The target was a bifunctional adenosylcobalamin biosynthesis protein from Pseudomonadota.

Target sequence: MKELILGGARSGKSAHAQRRAAASGLPVTVIVTGTAGDAEMAERIAHHRAARPVHWRVVEAPLELAAALRAHAAPGRCLIVDCLTLWLMNVIDGDFEAERRALLEALPGLPGEVLFVANEIGLGIVPLGAETRRFRDEAGRLNQDLAAACERVTFVAAGLPLVLKG

Starting nanobody, numbered sequentially along the chain: EVQLVESGGGLVQPGGSLRLSCAASGFSLILYIMSWVRQAPGKGLEWVSYISQGEGSTNYADSVKGRFTISRDNSKNTLYLQMNSLRAEDTASYYCARYNVYYRRFDVWGQGTLVTVSS

A model of the two together, with the target as the first chain:
């Protein structure tokens, strides 16, 4: 079962995803899309673990998200992708259309439970420019594509979940 | 047009402080990993600090940890480096740079601003 969990900054969407995964009783893997971007920054990120249960596996996939999903999704397991929005920031200046297509093609066949965390409302108070508008538009399109492919869509506001689909 | 413009460099005595600014245009800083990188006279580039995309986690080179602070003002689209307890070895040209995660390289650089720490 695939679920898309949307919310604004500080909405509680990641905490909600973590509670959903913990409540499943399944072994959990968190696919993180953050990266340092160079050798020294990469080393520092490898030493940081988010405030997650210590027994959860963490996999870094800043670029090839579809490959990470195919490699780690399994029957009787739960994946959390945290987050689609940061992944988009990483790939939008590269071959984004190829990466988006690979992701969408991977979704129908994924076994187990998969939770996607994404930002629904922009990046806070940021002046709009051509690159910012393109990013906002592509984030909106990606969220729509994921919502169509997921069986459940939940919007989190002020820590409170609202089921939009499923 | 994507551009980074640094300012705030100058001559300062050891133990002094400076605040560098980097004004960004043509893109939003919050979407990118932004770094300060320095080059001492006759030396190669040394990474100093970065601030991550979005919520802005920060990291520092060991040589500056506890003395320098990177920050970002999203409303002004400006990156800062607060440098305290300056030492002679901090003398360098300081550049702000935008990191492209996809290509794993800095793809936009400012012109640099010179900091000289001398008695």
């Amino acid at each position: 079962m695939k679920e898309l969990i949307l919310g604004g900054a500080r909405s509680g969407k990641s905490a909600h995803a973590q509670r959903r995964a913990a409540a499943s009783g399944l072994p959990v893997t968190v696919i993180v899309t953050g990266t340092a971007g160079d050798a020294e920054m990469a080393e520092r990120i490898a030493h940081h673990r988010a405030a997650r249960p210590v027994h959860w596996r963490v996999v870094e996939a800043p670029l090839e998200l579809a490959a990470a999903l195919r490699a780690h999704a399994a029957p009787g397991r739960c994946l959390i992708v945290d987050c689609l929005t940061l992944w988009l920031m990483n790939v939008i200046d590269g071959d984004f259309e190829a990466e988006r297509r690979a992701l969408l093609e991977a979704l129908p066949g994924l076994p187990g439970e998969v939770l996607f965390v994404a930002n629904e409302i922009g990046l806070g108070i940021v002046p709009l420019g051509a690159e910012t508008r393109r990013f906002r538009d592509e984030a909106g399109r990606l969220n729509q594509d994921l919502a169509a492919a997921c069986e459940r869509v939940t919007f989190v506001a002020a820590g409170l979940p609202l089921v939009l689909k499923g | 047009e994507v551009q980074l413009v640094e300012s705030g460099g100058g001559l300062v005595q050891p133990g002094g402080s400076l605040r560098l600014s980097c004004a960004a245009s043509g893109f939003s800083l919050i979407l990118y990993i932004m770094s300060w990188v320095r080059q001492a006279p006759g030396k190669g580039l040394e990474w100093v600090s970065y601030i991550s995309q979005g919520e802005g986690s920060t990291n520092y080179a060991d040589s500056v940890k506890g003395r320098f602070t990177i920050s970002r003002d999203n409303s002004k689209n400006t990156l800062y480096l607060q440098m305290n307890s300056l030492r002679a070895e901090d003398t360098a040209s300081y550049y702000c740079a935008r990191y492209n995660v996809y290509y794993r390289r800095f793809d936009v650089w400012g012109q640099g601003t010179l900091v000289t720490v001398s008695s």

All structures and binding outcomes reported here were computed predictions, and none was measured experimentally.

The first trial made the substitution Y103R in the binder's CDR3, where the tyrosine only grazed target D93 and G94. It was predicted to be harmless, with no gain over the starting design, which remained the reference. The arginine reached D93 only marginally, suggesting that it was poorly placed to pair with the carboxylate.

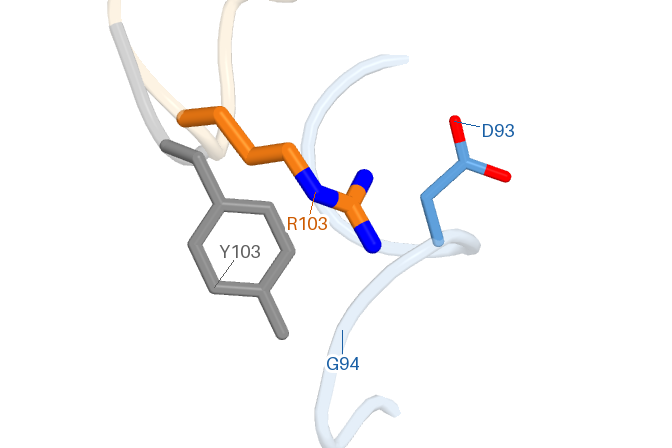
Y103R near target D93 and G94, with the old side chain in gray, the new one in orange and target residues in blue. Each close-up shows one of several predicted models, with close polar atoms joined by dashes; only those that persist from model to model count as bonds in the text.

Trial 2 introduced N59F in CDR2, replacing an asparagine that lay against target R44. Predicted affinity was essentially unchanged, and the substitution was not kept. The binder shifted and F59 settled on target A39, while binder W47 left target M41 and binder Y99 left target G37. The new contact may simply have offset those lost.

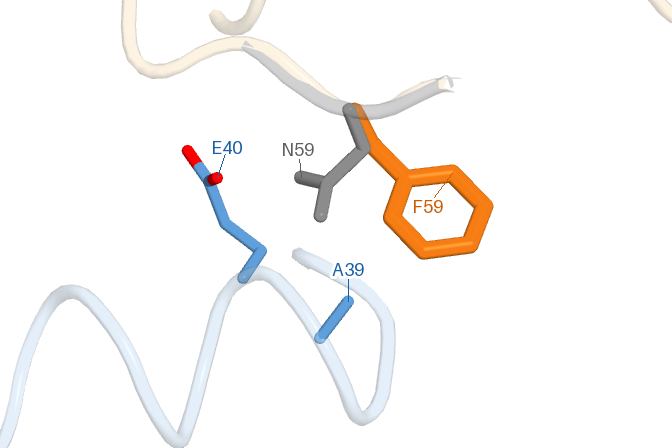
N59F with target A39 and E40, the old binder superimposed on the new pose.

Trial 3 returned to the tyrosine bordering target D93 and G94 with Y103H. The substitution was computed to be neutral, and the reference stood. Histidine made no stable contact with the target. Together with the arginine result, this suggested that position 103 contributed little.

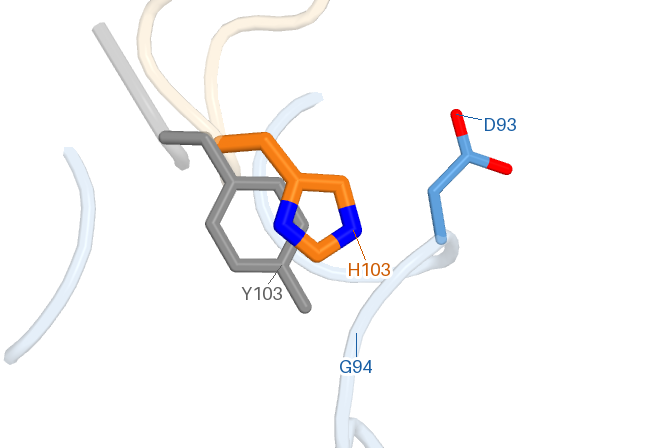
Y103H beside target D93 and G94.

Trial 4 combined Y50W in CDR2 with V101P and Y102D in CDR3. Binder Y50 had rested on target M41, V101 on T35 and N90, and Y102 on V91 and G94. The combination was computed to be strongly unfavorable and was discarded. No reliable binding mode emerged. Proline could have distorted the loop, and aspartate placed a negative charge near an acidic stretch of the target, but the individual effects could not be separated.

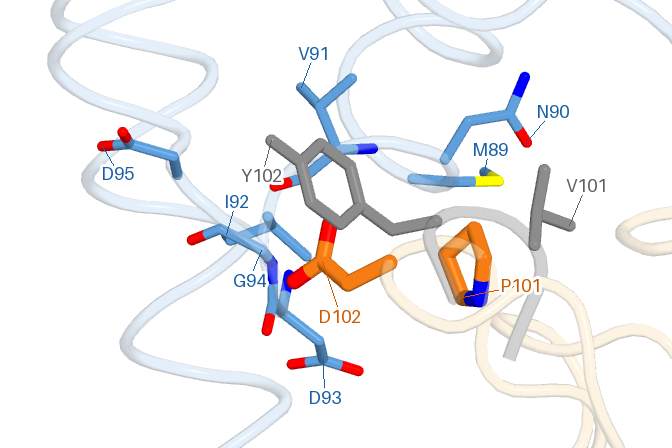
Y102D and V101P near target residues M89 to D95, the variant superimposed on the earlier design's pose.

In trial 5, R98Y replaced the CDR3 arginine that formed a salt bridge with target E131. Predicted affinity decreased sharply, and the substitution was rejected. The variant could not be placed on the target with confidence. Tyrosine could not preserve the charge pair, although an arginine at the base of CDR3 may also have supported the loop's shape.

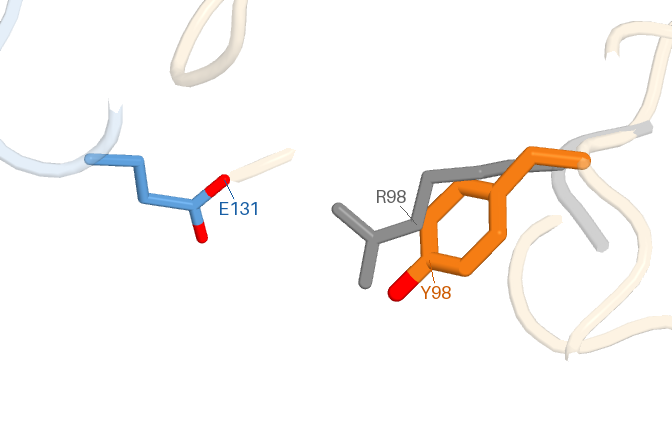
R98Y and target E131, the variant superimposed on the earlier design's pose.

Trial 6 tested Y102R alone, at the binder tyrosine lying against target V91 and G94. This was predicted to be very harmful, so the reference was retained. The orientation of the binder became uncertain. A flexible, charged side chain was probably a poor replacement for a flat ring on this surface, despite the acidic residues nearby.

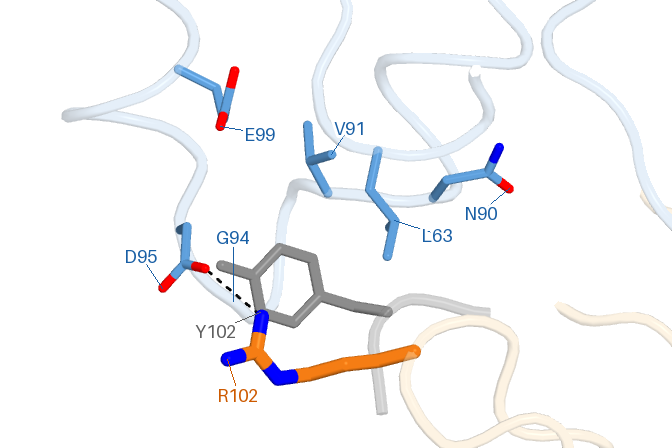
Y102R among target L63, N90, V91, G94, D95 and E99.

Trial 7 made the CDR3 substitution Y99K, where the tyrosine had packed against target G37. Predicted affinity increased, and the variant became the reference. K99 formed a salt bridge with target D38, and in the shifted pose binder Y50 hydrogen-bonded to the backbone of target A36. Binder I33 and W47 lost their contacts with target T35 and M41, respectively. A positive side chain appeared to suit this acidic loop better than a ring.

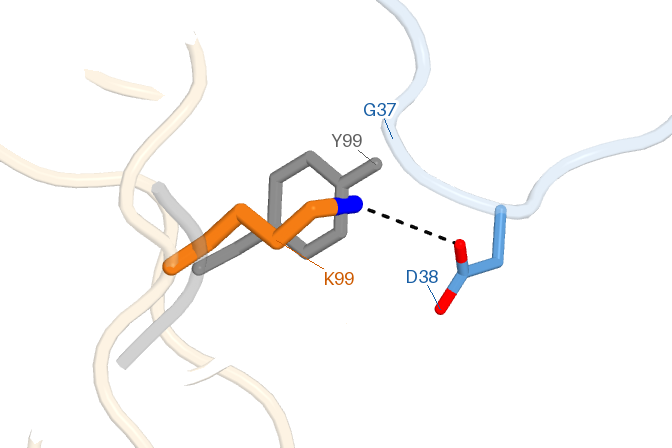
Y99K beside target G37 and D38.

Trial 8 added G54L in CDR2, at a glycine with no consistent target contact. The substitution was computed to be favorable and joined Y99K in the reference. L54 packed on target M89, and the binder moved so that its I30 met target V126. Binder Y32 and R98 lost their polar interactions with target E131, and the bond from binder Y50 to target A36 disappeared. The added hydrophobic burial probably outweighed these losses, which also indicated that the R98 salt bridge was dispensable in this pose.

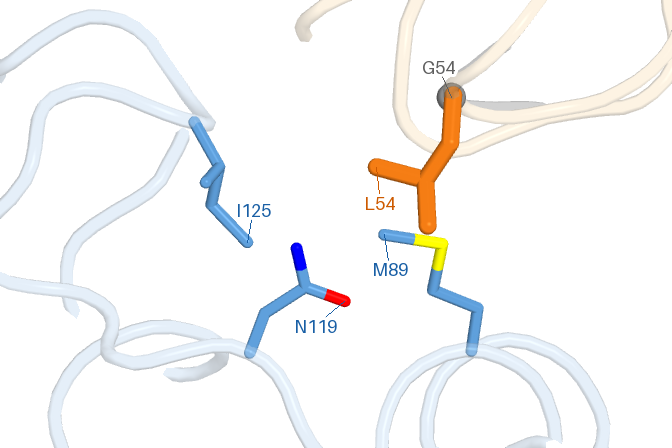
G54L with target M89, N119 and I125.

In trial 9, Y32N replaced a CDR1 tyrosine that both packed against and hydrogen-bonded to target D93. Predicted affinity decreased greatly, and the variant was dropped. N32 had no lasting contact with the target, and binder I30 left target V126. Gains elsewhere, including a restored salt bridge between binder R98 and target E131, did not compensate. Asparagine was probably too short to reach D93.

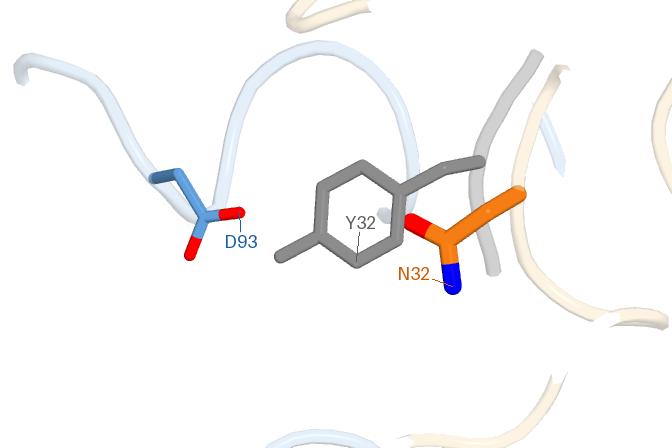
Y32N and target D93.

Trial 10 placed a longer amide at the same binder position, opposite target D93, with Y32Q. It too was predicted to be very harmful and was not adopted. Q32 failed to engage the target, and binder Y102 lost a hydrogen bond and packing it had acquired with target E99. Both amides could donate hydrogen bonds, so the site appeared to need the reach and rigid ring of tyrosine.

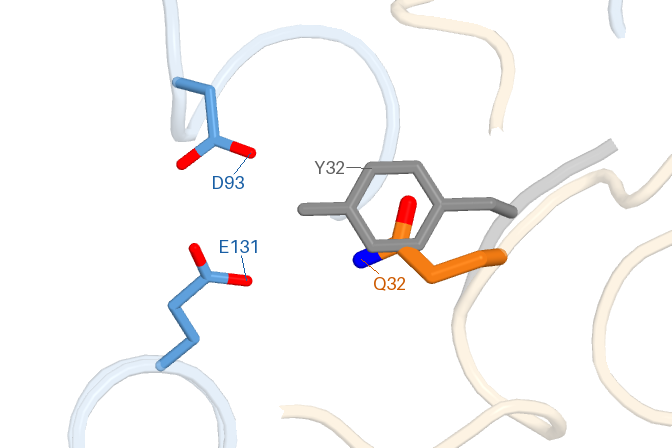
Y32Q near target D93 and E131.

Trial 11 introduced S28A in CDR1, where the serine brushed target P127, E131 and T132. The substitution was predicted to be harmless but offered no advantage, and the reference was unchanged. Alanine stayed in light contact with E131 and T132, implying that the serine hydroxyl had added little.

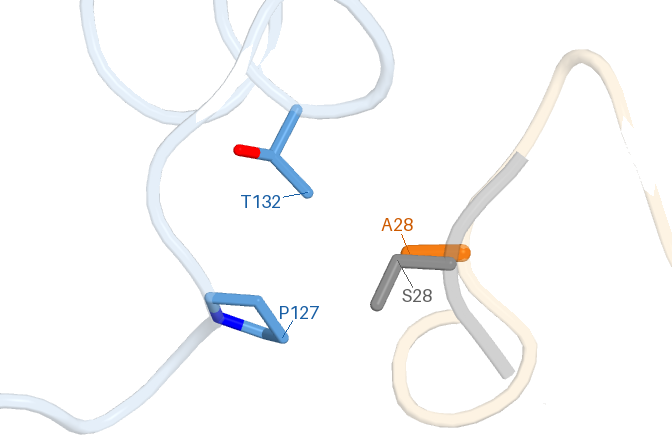
S28A near target P127 and T132.

Trial 12 combined I33L, N59I and Y102H, one in each CDR. Binder I33 had packed on target T35, and N59 had only skimmed E40. Y102 by then lay against target L63, V91, G94, D95 and E99, with a hydrogen bond to E99. The set was computed to be highly unfavorable and was rejected. No dependable pose was obtained. The smaller histidine may have covered too little of the tyrosine's site, but either of the other substitutions could have been responsible.

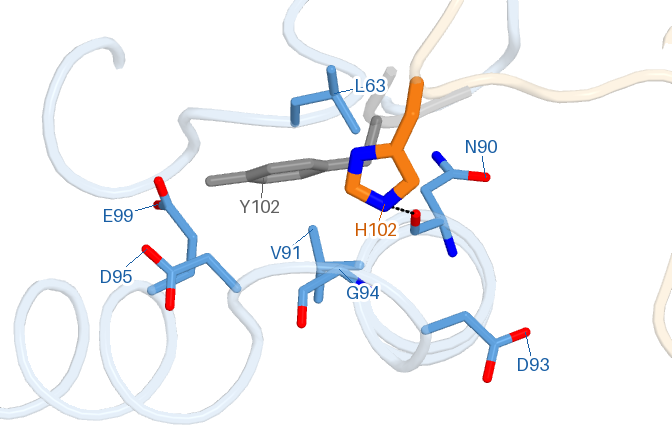
Y102H with target L63, N90, V91, D93, G94, D95 and E99.

In trial 13, F27E changed a CDR1 phenylalanine that had only glancing contact with target E131. Predicted affinity decreased, and the reference was kept. E27 packed on target G129 and E131 and hydrogen-bonded to the backbone from A130 to T132 and to the T132 side chain. However, it also lay close to the like charge of E131, and binder I30, L31 and Y32 lost their packing on target V126, M89 and D93, respectively. Repulsion and lost packing probably cost more than the hydrogen bonds supplied.

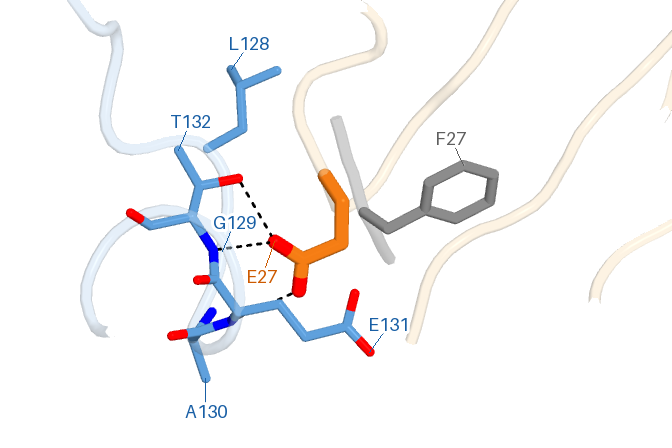
F27E beside target residues L128 to T132.

Trial 14 made Y50L and S57I in CDR2 together with Y102W in CDR3. Binder Y50 had rested on target A36, S57 had no regular partner, and Y102 covered target L63, V91, G94, D95 and E99. The combination was predicted to be helpful, and all three substitutions entered the reference. L50 packed on target A36 and M41, and I57 on M41, I45 and H48. W102 covered the same residues as the tyrosine, without the hydrogen bond to E99. Binder L54 also extended to target L86 and I125, although binder Q53, V101 and Y103 lost some packing. Broader nonpolar contact was the likely benefit, but no single substitution could be credited.

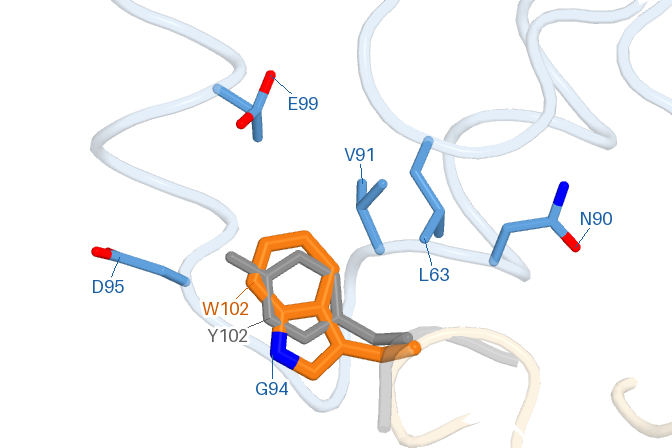
Y102W among target L63, N90, V91, G94, D95 and E99.

Trial 15 tested G26D, at a CDR1 glycine on the fringe of target E131. The substitution was computed to be unfavorable and was set aside. D26 only grazed target L128 and G129. Neighboring CDR1 residues gained hydrogen bonds, but binder I30, Y32 and L54 lost packing on target V126, D93 and I125, respectively. The aspartate's own contacts did not explain the result. Removing the flexible glycine may have repositioned the loop.

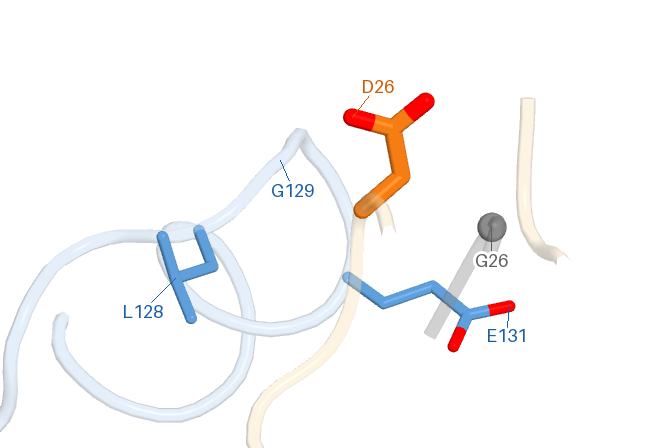
G26D near target L128, G129 and E131.

In trial 16, L54T replaced the binder leucine seated on target L86, M89 and I125. A large decrease in affinity was predicted, and leucine was retained. T54 reached only M89, while binder I30, Y32 and N59 lost packing on target V126, D93 and R44, respectively. As with the original glycine, the smaller residue probably left this hydrophobic site underfilled.

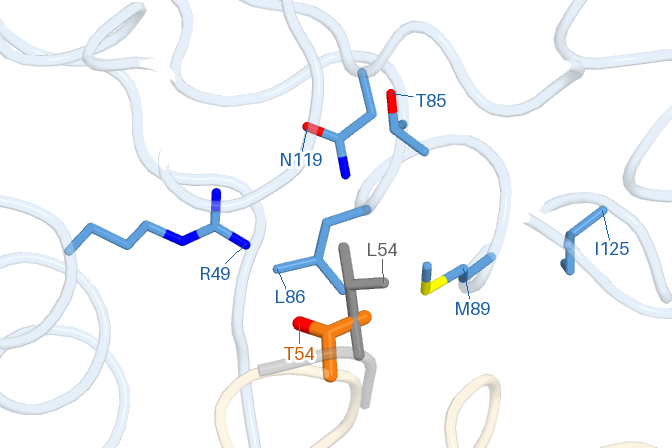
L54T with target R49, T85, L86, M89, N119 and I125.

Trial 17 made the substitution W102L, at the binder tryptophan spanning target L63, V91, G94, D95 and E99. It was predicted to be harmful and was not carried forward. Leucine made only faint contact with target L63, N90, D93 and G94, and binder V101 regained target T35 without making up the loss. Hydrophobicity alone thus seemed insufficient at a site that had accommodated large aromatic rings.

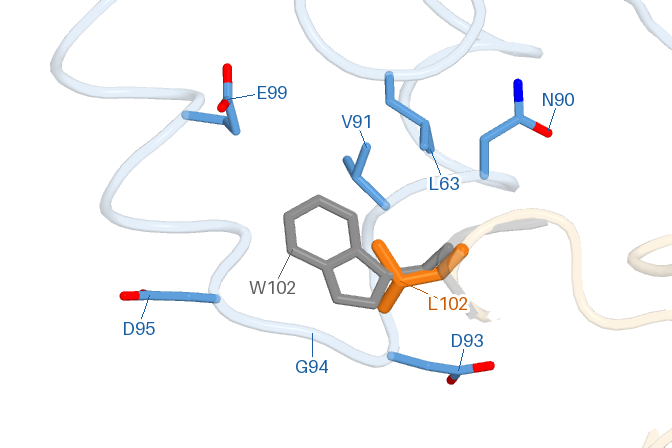
W102L among target L63, N90, V91, D93, G94, D95 and E99.

Trial 18 combined L50M, E55R and I57L in CDR2. Binder L50 had packed on target A36 and M41, E55 had formed a salt bridge with R49, and I57 had rested on M41, I45 and H48. Predicted affinity decreased steeply, and the reference stood. The pose shifted, none of the new side chains held a stable contact, and binder I30, L54 and N59 also lost packing. Placing arginine opposite target R49 was a plausible cause, though the altered shapes at positions 50 and 57 may have contributed.

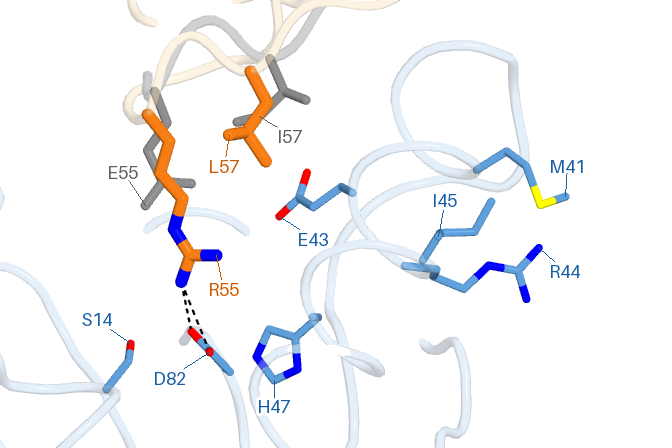
E55R and I57L with target S14, M41, E43, R44, I45, H47 and D82.

The best design overall was the reference established in trial 14, carrying Y50L, G54L, S57I, Y99K and Y102W. Its predicted affinity was far higher than that of the starting nanobody, and its interface was modelled with confidence.

Final sequence: EVQLVESGGGLVQPGGSLRLSCAASGFSLILYIMSWVRQAPGKGLEWVSLISQLEGITNYADSVKGRFTISRDNSKNTLYLQMNSLRAEDTASYYCARKNVWYRRFDVWGQGTLVTVSS

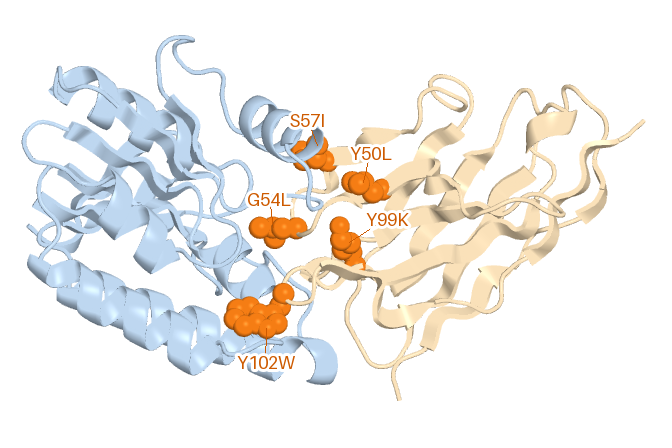
The whole final complex, with the target in pale blue, the binder in pale orange and the side chains that differ from the start as orange spheres.

Taken together, the predictions favored a binder that covered the target's nonpolar surfaces with well-fitted side chains. In CDR2, they favored leucine at position 54 against target L86, M89 and I125. Aliphatic L50 and I57 around target M41 were also favored, though only as part of a combination. In CDR3, position 102 was best served by a large aromatic residue, tyrosine or tryptophan, spanning target L63, V91 and the nearby acidic residues. In CDR1, the preferred residue opposite target D93 was tyrosine at position 32, with binder I30 on target V126 and binder L31 on M89 and F135.

Among the polar positions, lysine was favored at 99 beside the target's A36 to D38 loop, where it ultimately hydrogen-bonded to the A36 backbone. The best design also retained binder Q53 bonded to target N90 and binder E55 paired with target R49, although neither was tested alone. Binder positions 28 and 103 tolerated the substitutions tried, as did position 59 in the starting design. The predictions argued against amides at 32, small residues at 54, leucine or arginine at 102, tyrosine in place of R98, and acidic residues at 26 or 27 near target E131. Extra hydrogen bonds at that edge of the interface were not predicted to repay the packing lost with them.